A phenylalanine stands amid greasy helical side chains on the target, bacterial UDP-N-acetylglucosamine:LPS N-acetylglucosamine transferase, and the starting 84-residue minibinder surrounds it with aromatic rings.

Target: MKKDIKICLVGSSGGHLTHLYLLKDFWEEYDRFWVTFDKDDANSVLEYEKKYYCYFPTNRNIKNLFKNTMLAIKVLKKEKPDLIISSGAAVAVPFFYIGKLFGAKTVYLEVFDRIDSPTLTGKLVKPVTDKFLVQWEELEKIYKNSKNIGGIF

Starting binder: QDFDFNNEKDLALLAELMRLFMKYPLENGDDYDFDFDDDDDDDEEFIRFLAKFLEYAADYFGGWEPEELLEFVEKFLDSLDFDV

Computed backbone of the complex, before any changes:
């Protein structure tokens, strides 16, 4: 196990978490922790993983945006990850913006379901993302300097 | 006033506002005593934070009132994909 890099994996539950989990061949080699929702699907998938729970819903709730911002400050000061990886959704925003202020590298994966239209979250985190990964050629045209990695399934 | 996050100018404004929203508690968070484990007591501190933040941001951007910035943030949050 490589322990010279610590990875923060941030994703809401459901499909966003599934996209991150499918990268297991990559992240399983590293010291890591997760930030996700306290929901049954996330807890089952991440049963043996170190995890922190963020606040939901992440849309239509300015208080939860603030609470997740404070959570990001607390967690990222404690864990000091070198790399933050997220598939969204909006919970990625505070973790990426704060993570960049703390010197972390950021990688964002636009979800497979988005074939030809960017998410608002993707557009908002793009300026603070060191590697922006897409799965479709149409998104590659929209997100300048992104990398098309094809389907990850 | 209709905000459109497909418009590059509105998106750029949103990104800069998010930088301030994230940076402000990092630089000023010690002025606030938040305990999110007990939701009953943190609404007043959040409201105070939000009011001060919106005044700070309105001065930063110039030409904005705090209430206009709040509407902008609420429009952003309403425009996010549903995620529970």
């Amino acid at each position: 196990m490589k322990k010279d890099i610590k990875i923060c994996l941030v994703g809401s539950s459901g499909g966003h978490l599934t996209h991150l989990y499918l990268l297991k061949d990559f992240w399983e080699e590293y010291d890591r922790f997760w930030v996700t929702f306290d929901k049954d699907d996330a807890n089952s998938v991440l049963e043996y993983e170190k995890k922190y729970y963020c606040y939901f819903p992440t849309n239509r709730n300015i208080k939860n945006l603030f609470k997740n911002t404070m959570l990001a400050i607390k967690v990222l000061k404690k864990e000091k990850p070198d790399l933050i990886i997220s598939s969204g959704a909006a919970v990625a925003v505070p973790f990426f913006y704060i993570g960049k202020l703390f010197g972390a590298k950021t990688v964002y994966l636009e979800v497979f379901d988005r074939i030809d239209s960017p998410t608002l979250t993707g557009k908002l985190v793009k300026p603070v993302t060191d590697k922006f990964l897409v799965q479709w050629e149409e998104l590659e045209k929209i997100y300048k300097n992104s990398k098309n990695i094809g389907g990850i399934f | 006033q209709d905000f459109d996050f497909n418009n590059e100018k509105d998106l750029a404004l949103l990104a800069e506002l998010m930088r301030l929203f994230m940076k402000y508690p990092l630089e000023n968070g010690d002025d606030y005593d938040f305990d999110f484990d007990d939701d009953d007591d943190d609404d007043e501190e959040f409201i105070r934070f939000l009011a001060k933040f919106l005044e700070y941001a309105a001065d930063y951007f110039g030409g904005w009132e705090p209430e206009e910035l709040l509407e902008f943030v609420e429009k952003f949050l309403d425009s996010l994909d549903f995620d529970v």

That phenylalanine is the target's F66. Every structure here is computed, and every verdict on binding comes from prediction rather than measurement. Swaps are always in the binder, and each trial is made on, and compared with, the best design so far.

Trial 1 is F36Y+D81Y, both in loops. Binder F36 lies against target Y55, F66, K67 and M70, while D81 forms a salt bridge with target R114. The modeled pair appears to impair binding severely. No reliable pose emerges, so neither the added hydroxyl nor the removed charge can be singled out.

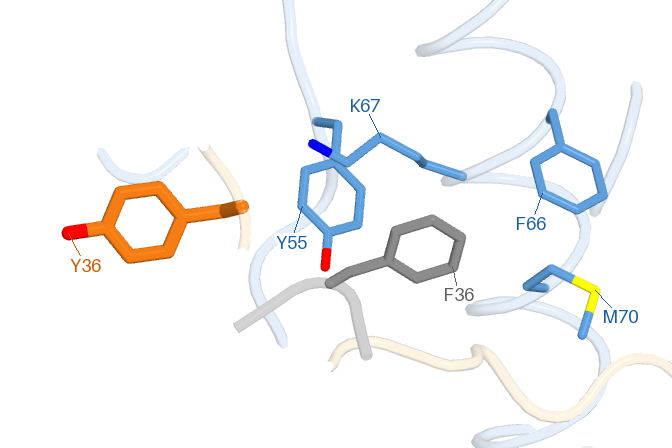
F36Y overlaid on the earlier pose near target Y55, F66, K67 and M70, with the old side chain gray, the new one orange and target residues blue. In every panel, a dashed line is a polar contact in that particular model; the text goes by what most predictions agree on, which may be fewer bonds.

In trial 2 the binder is modified through A15L, where a helix 1 alanine grazes target Y97 and L124. Predicted affinity falls sharply. Leucine reaches target L124 and P127, but binder M18 loses L124, M22 loses target I98 and D83 loses target F37. Its shape may unsettle neighboring packing.

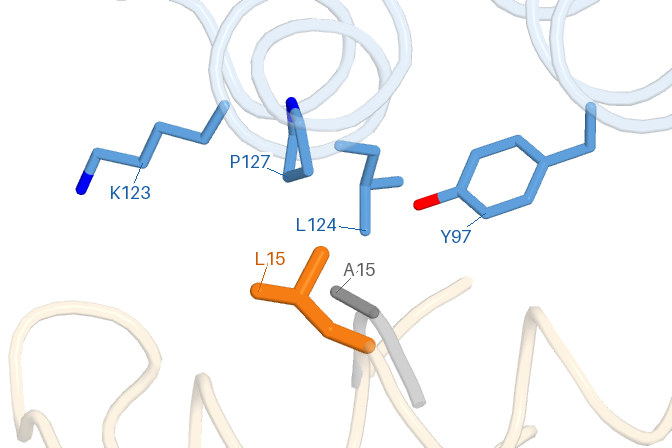
A15L with target Y97, K123, L124 and P127.

Trial 3 takes P25K+F49L. Helix 1 P25 rests on target M70 and I73, and helix 2 F49 on target F66. When these are introduced, modeled binding declines steeply. Lysine keeps proline's partners, but leucine hardly reaches F66. The pose shifts, and binder F5 and N6 lose their hydrogen bonds to target K123. Either the shortened side chain or a charge on a greasy patch could be responsible.

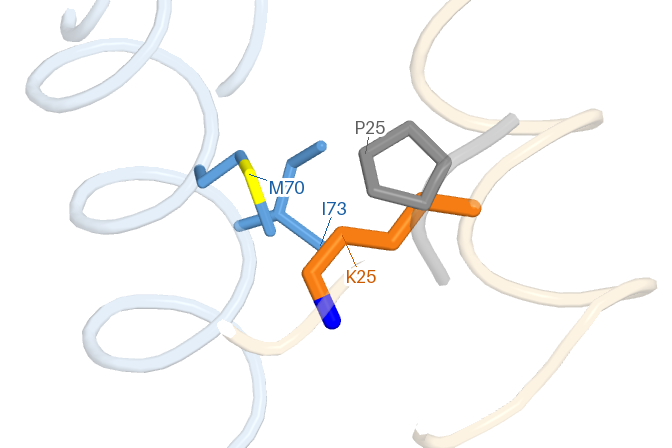
P25K by target M70 and I73, with the old binder overlaid on the new pose.

Trial 4 is L26V+F36D. Helix 1 L26 touches target I73 and F102, and F36 covers the patch around target M70. With these swaps, affinity is expected to decrease greatly. The model finds no dependable pose. Both remove hydrophobic bulk, a plausible cause, though their shares are unknown.

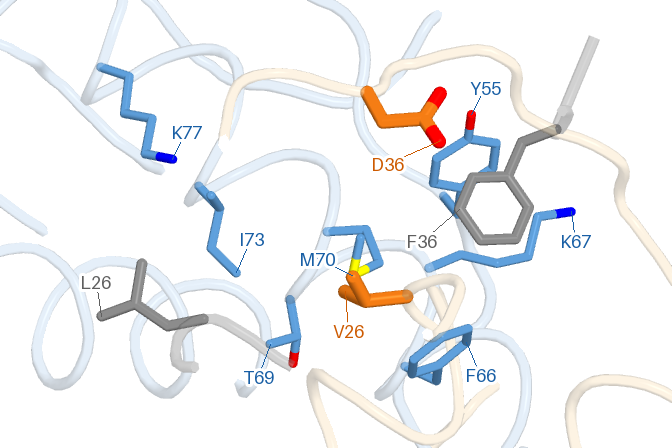
L26V+F36D overlaid on the earlier pose near target Y55, F66, M70 and I73.

Trial 5 concerns L80M, at a loop leucine nestled against target N59, A90 and L120. Introducing it lowers predicted affinity. Methionine keeps those partners, but binder D83 loses its hydrogen bond to target S12. A flexible, unbranched chain may steady this loop less well.

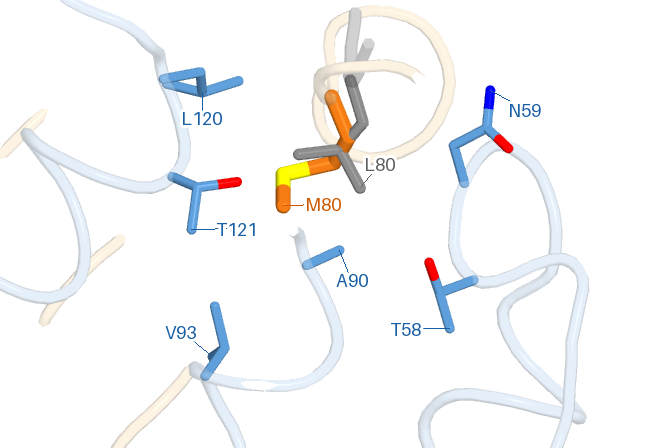
L80M with target N59, A90 and L120.

Trial 6 models M18Q+F36Y. Helix 1 M18 sits on target L65, Y97 and L124, and F36 again starts against target Y55, F66, K67 and M70. The pair appears to impair binding badly, and no trustworthy pose results. Burying a polar amide could be costly, but F36Y, shared with trial 1, is also suspect.

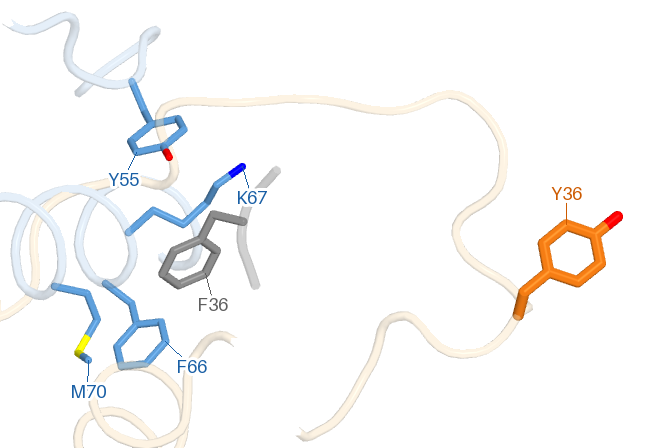
F36Y overlaid on the earlier pose beside target Y55, F66, K67 and M70.

Trial 7 modifies the binder through V73L, at a helix 3 valine touching target I62. Predicted affinity rises. Leucine has the same partner, and its longer reach probably fills the space beside I62 more snugly. The swap is carried forward.

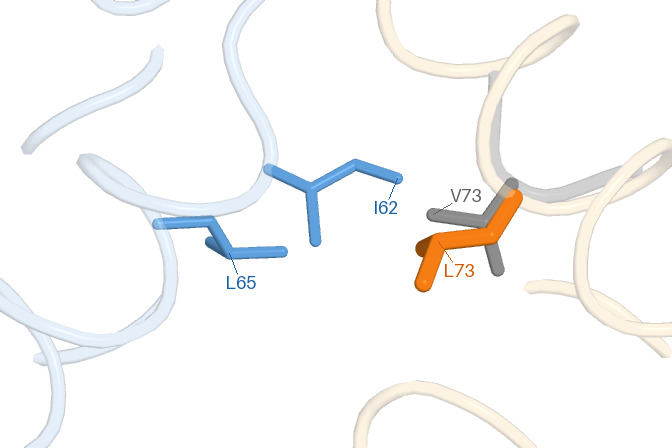
V73L with target I62 and L65.

Trial 8 is F21Y+P25A, both in helix 1. F21 lies on target L65 and F66, and P25 on target M70 and I73. When the pair enters the best design so far, computed binding improves. Tyrosine packs against target T69 and hydrogen-bonds to it, alanine only brushes the surface, and binder F49 gains target M70. The new bond or a more regular helix without proline could explain the gain. Both swaps stay.

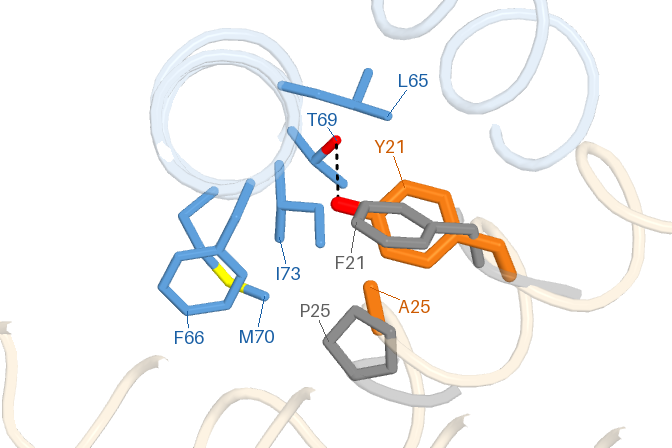
F21Y+P25A with target L65, F66, T69, M70 and I73.

Trial 9 takes K23A+F49Y. Helix 1 K23 skims target L101, and F49 touches target F66 and M70. With these swaps, predicted affinity stays about put. Tyrosine keeps F66 but loses M70, and binder Y21 trades its hydrogen bond to T69 for one to the F66 backbone. Retaining a ring at 49 may be enough. Neither swap is kept.

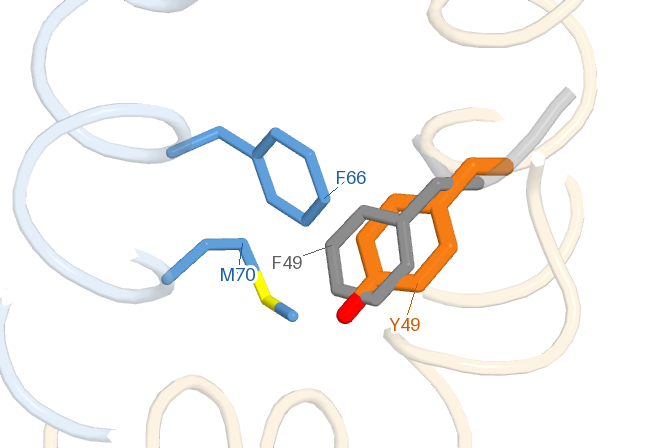
F49Y with target F66 and M70.

Trial 10 is F5H+L77F. Loop residue F5 touches target L120 and bonds to K123 through its backbone. Helix 3 L77 touches target I62 and L65 and shares a backbone hydrogen bond with R60. Introducing the pair greatly lowers predicted affinity. Yet the old contacts survive, histidine adds a bond to K123, and phenylalanine also packs against target R60 and N61. The contacts do not explain the loss.

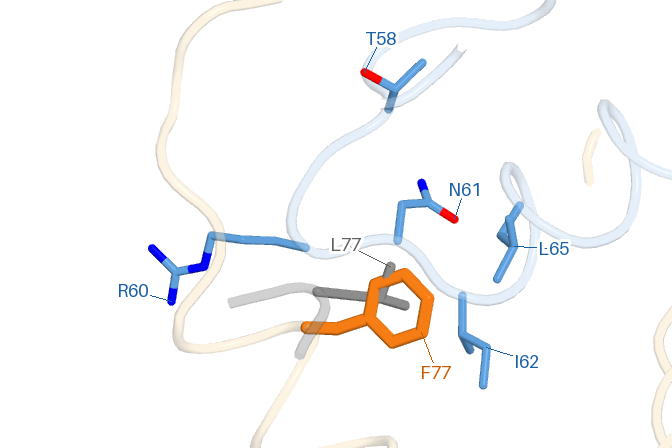
L77F with target R60, N61, I62 and L65.

Trial 11 models A15I+G29Y in helix 1. A15 has only glancing contact with target Y97 and L124, as does G29 with target M70. Together the swaps appear to enhance binding. Isoleucine meets target L124 and P127, tyrosine spreads over target M70, I73 and K74, and binder F36 moves from target K67 toward L71 and K74. Covering more nonpolar surface probably helps. Leucine at 15 reached the same partners and fared poorly, so branching, the changed background or Y29 may make the difference. Both are carried forward.

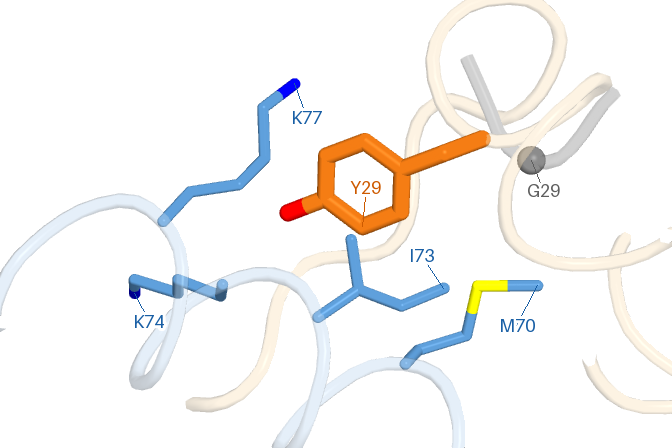
G29Y with target M70, I73, K74 and K77.

Trial 12 modifies the binder through L50M+V84Q. Helix 2 L50 touches target I62, and terminal V84 grazes target S13, F37 and K39. Predicted affinity holds steady. Methionine keeps I62, and glutamine only skims target S13 and H16. Binder D83 again loses its bond to S12, so that loss alone may not explain trial 5. Neither swap is adopted.

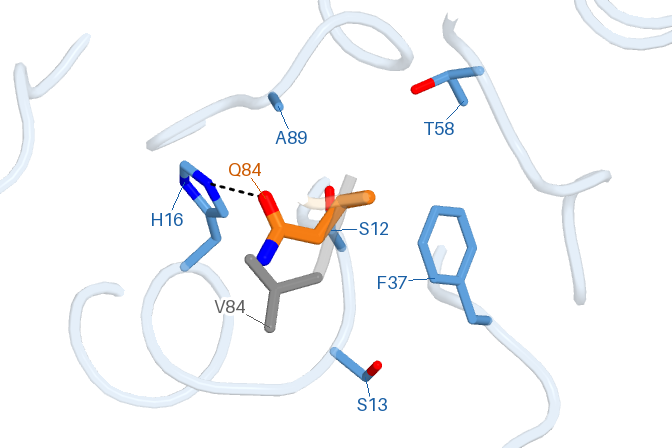
V84Q with target S13, H16 and F37.

Trial 13 is Y29F, at the helix 1 tyrosine covering target M70, I73 and K74. When it is introduced, modeled binding is about unchanged. Phenylalanine covers the same residues, suggesting that the hydroxyl adds little. Tyrosine stays.

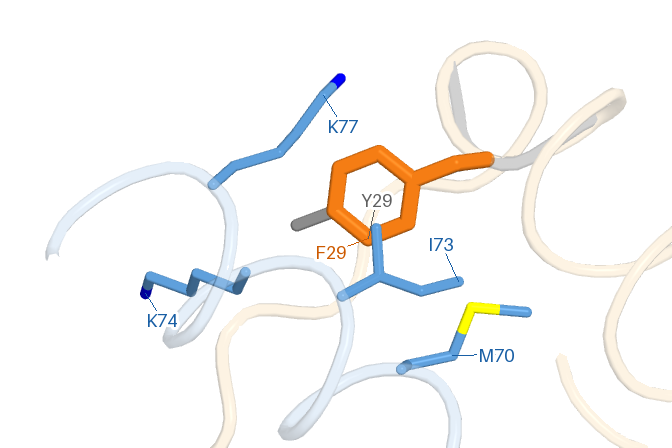
Y29F with target M70, I73, K74 and K77.

Trial 14 takes F76Y, where a helix 3 ring lies on target L120 and L124. With this swap, affinity is expected to stay put. Both leucines remain in contact, so the hydroxyl seems tolerated but unrewarded. Phenylalanine stays.

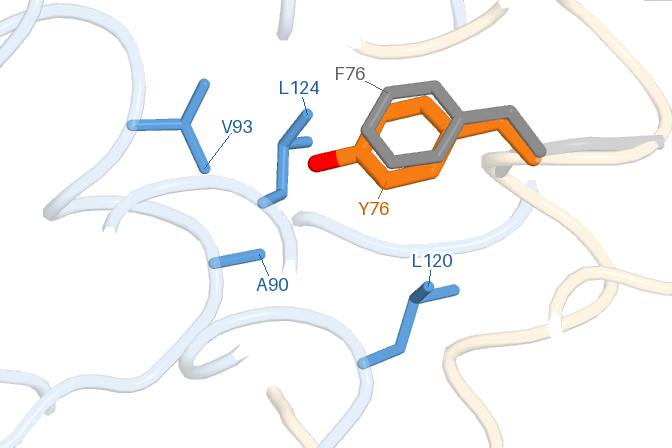
F76Y with target A90, V93, L120 and L124.

Trial 15 is D81Y alone, at the loop aspartate paired with target R114. Introducing it keeps predicted affinity about level. The salt bridge goes, tyrosine just brushes target N59, and binder D83 moves from target S12 and F37 to A90, T119 and T121. The tail seems able to compensate. This points toward F36Y as the trouble in trial 1, although the background differs. D81 is retained.

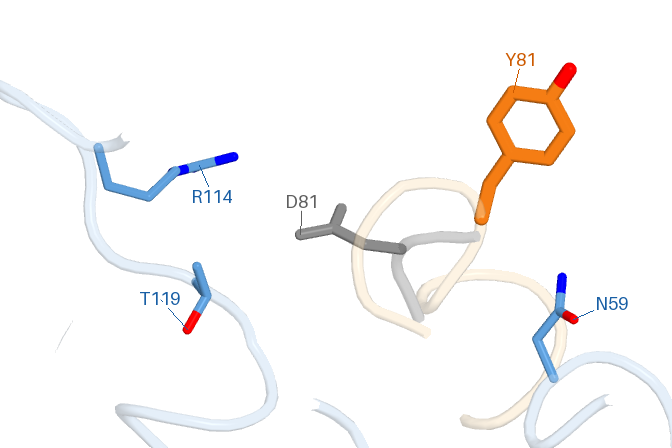
D81Y with target N59, R114 and T119.

Trial 16 models L26I+L80I. Helix 1 L26 touches target I73, L101 and F102, and loop L80 touches target N59, A90 and L120. The pair appears to leave binding unaffected. The isoleucines keep these partners, adding target I98 and T121 respectively. Binder D81 exchanges its salt bridge for bonds to the target backbone, and Y21 loses its bond to F66. Gains and losses may cancel, and neither swap is kept.

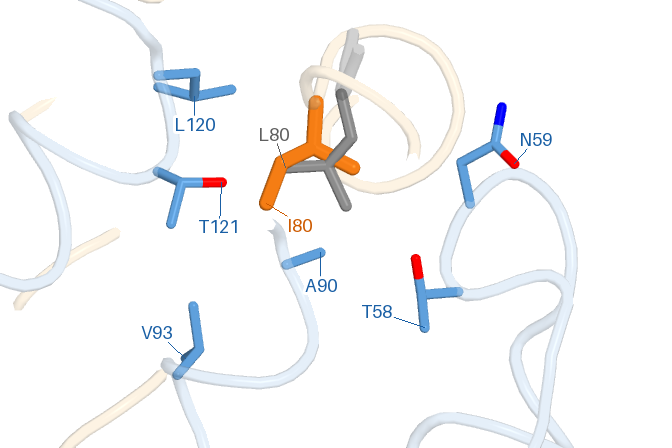
L80I with target N59, A90, L120 and T121.

The overall best is the design from trial 11, carrying A15I+F21Y+P25A+G29Y+V73L. It is predicted to bind far better than the start, with a confidently modeled interface.

Final binder: QDFDFNNEKDLALLIELMRLYMKYALENYDDYDFDFDDDDDDDEEFIRFLAKFLEYAADYFGGWEPEELLEFLEKFLDSLDFDV

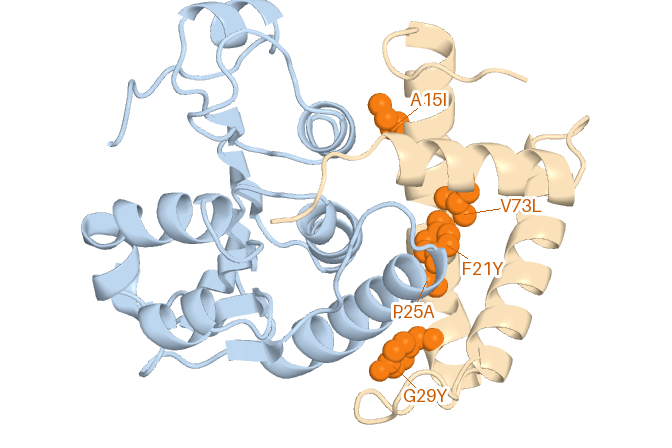
The final complex, with the target pale blue, the binder pale orange and side chains that differ from the start as orange spheres.

The predictions favor broad hydrophobic coverage of this target's helices. Aromatic binder residues 21, 34, 46 and 49 gather around target F66, with Y21 bonding to its backbone. F36 and a ring at 29, tyrosine or phenylalanine, cover the M70 to K74 stretch, with alanine at 25 nearby. Target I62 suits leucine at 73, the only swap to bring a predicted gain alone, alongside L50 and L77. Binder I15, M18, M22, L26 and F76 cover the surface around target Y97, F102 and L124, while position 80 favors leucine or isoleucine.

Polar contacts line the rim, including binder N6 with target K123 and D43 with target K63, but the tail's bonds to target R114 and S12 look replaceable. The predictions argue against leucine at 15 and methionine at 80, each tested alone. They also warn against tyrosine or aspartate at 36, and against M18Q, L26V, P25K+F49L and F5H+L77F, though these were only seen in pairs. Extra contacts alone do not guarantee better predicted binding.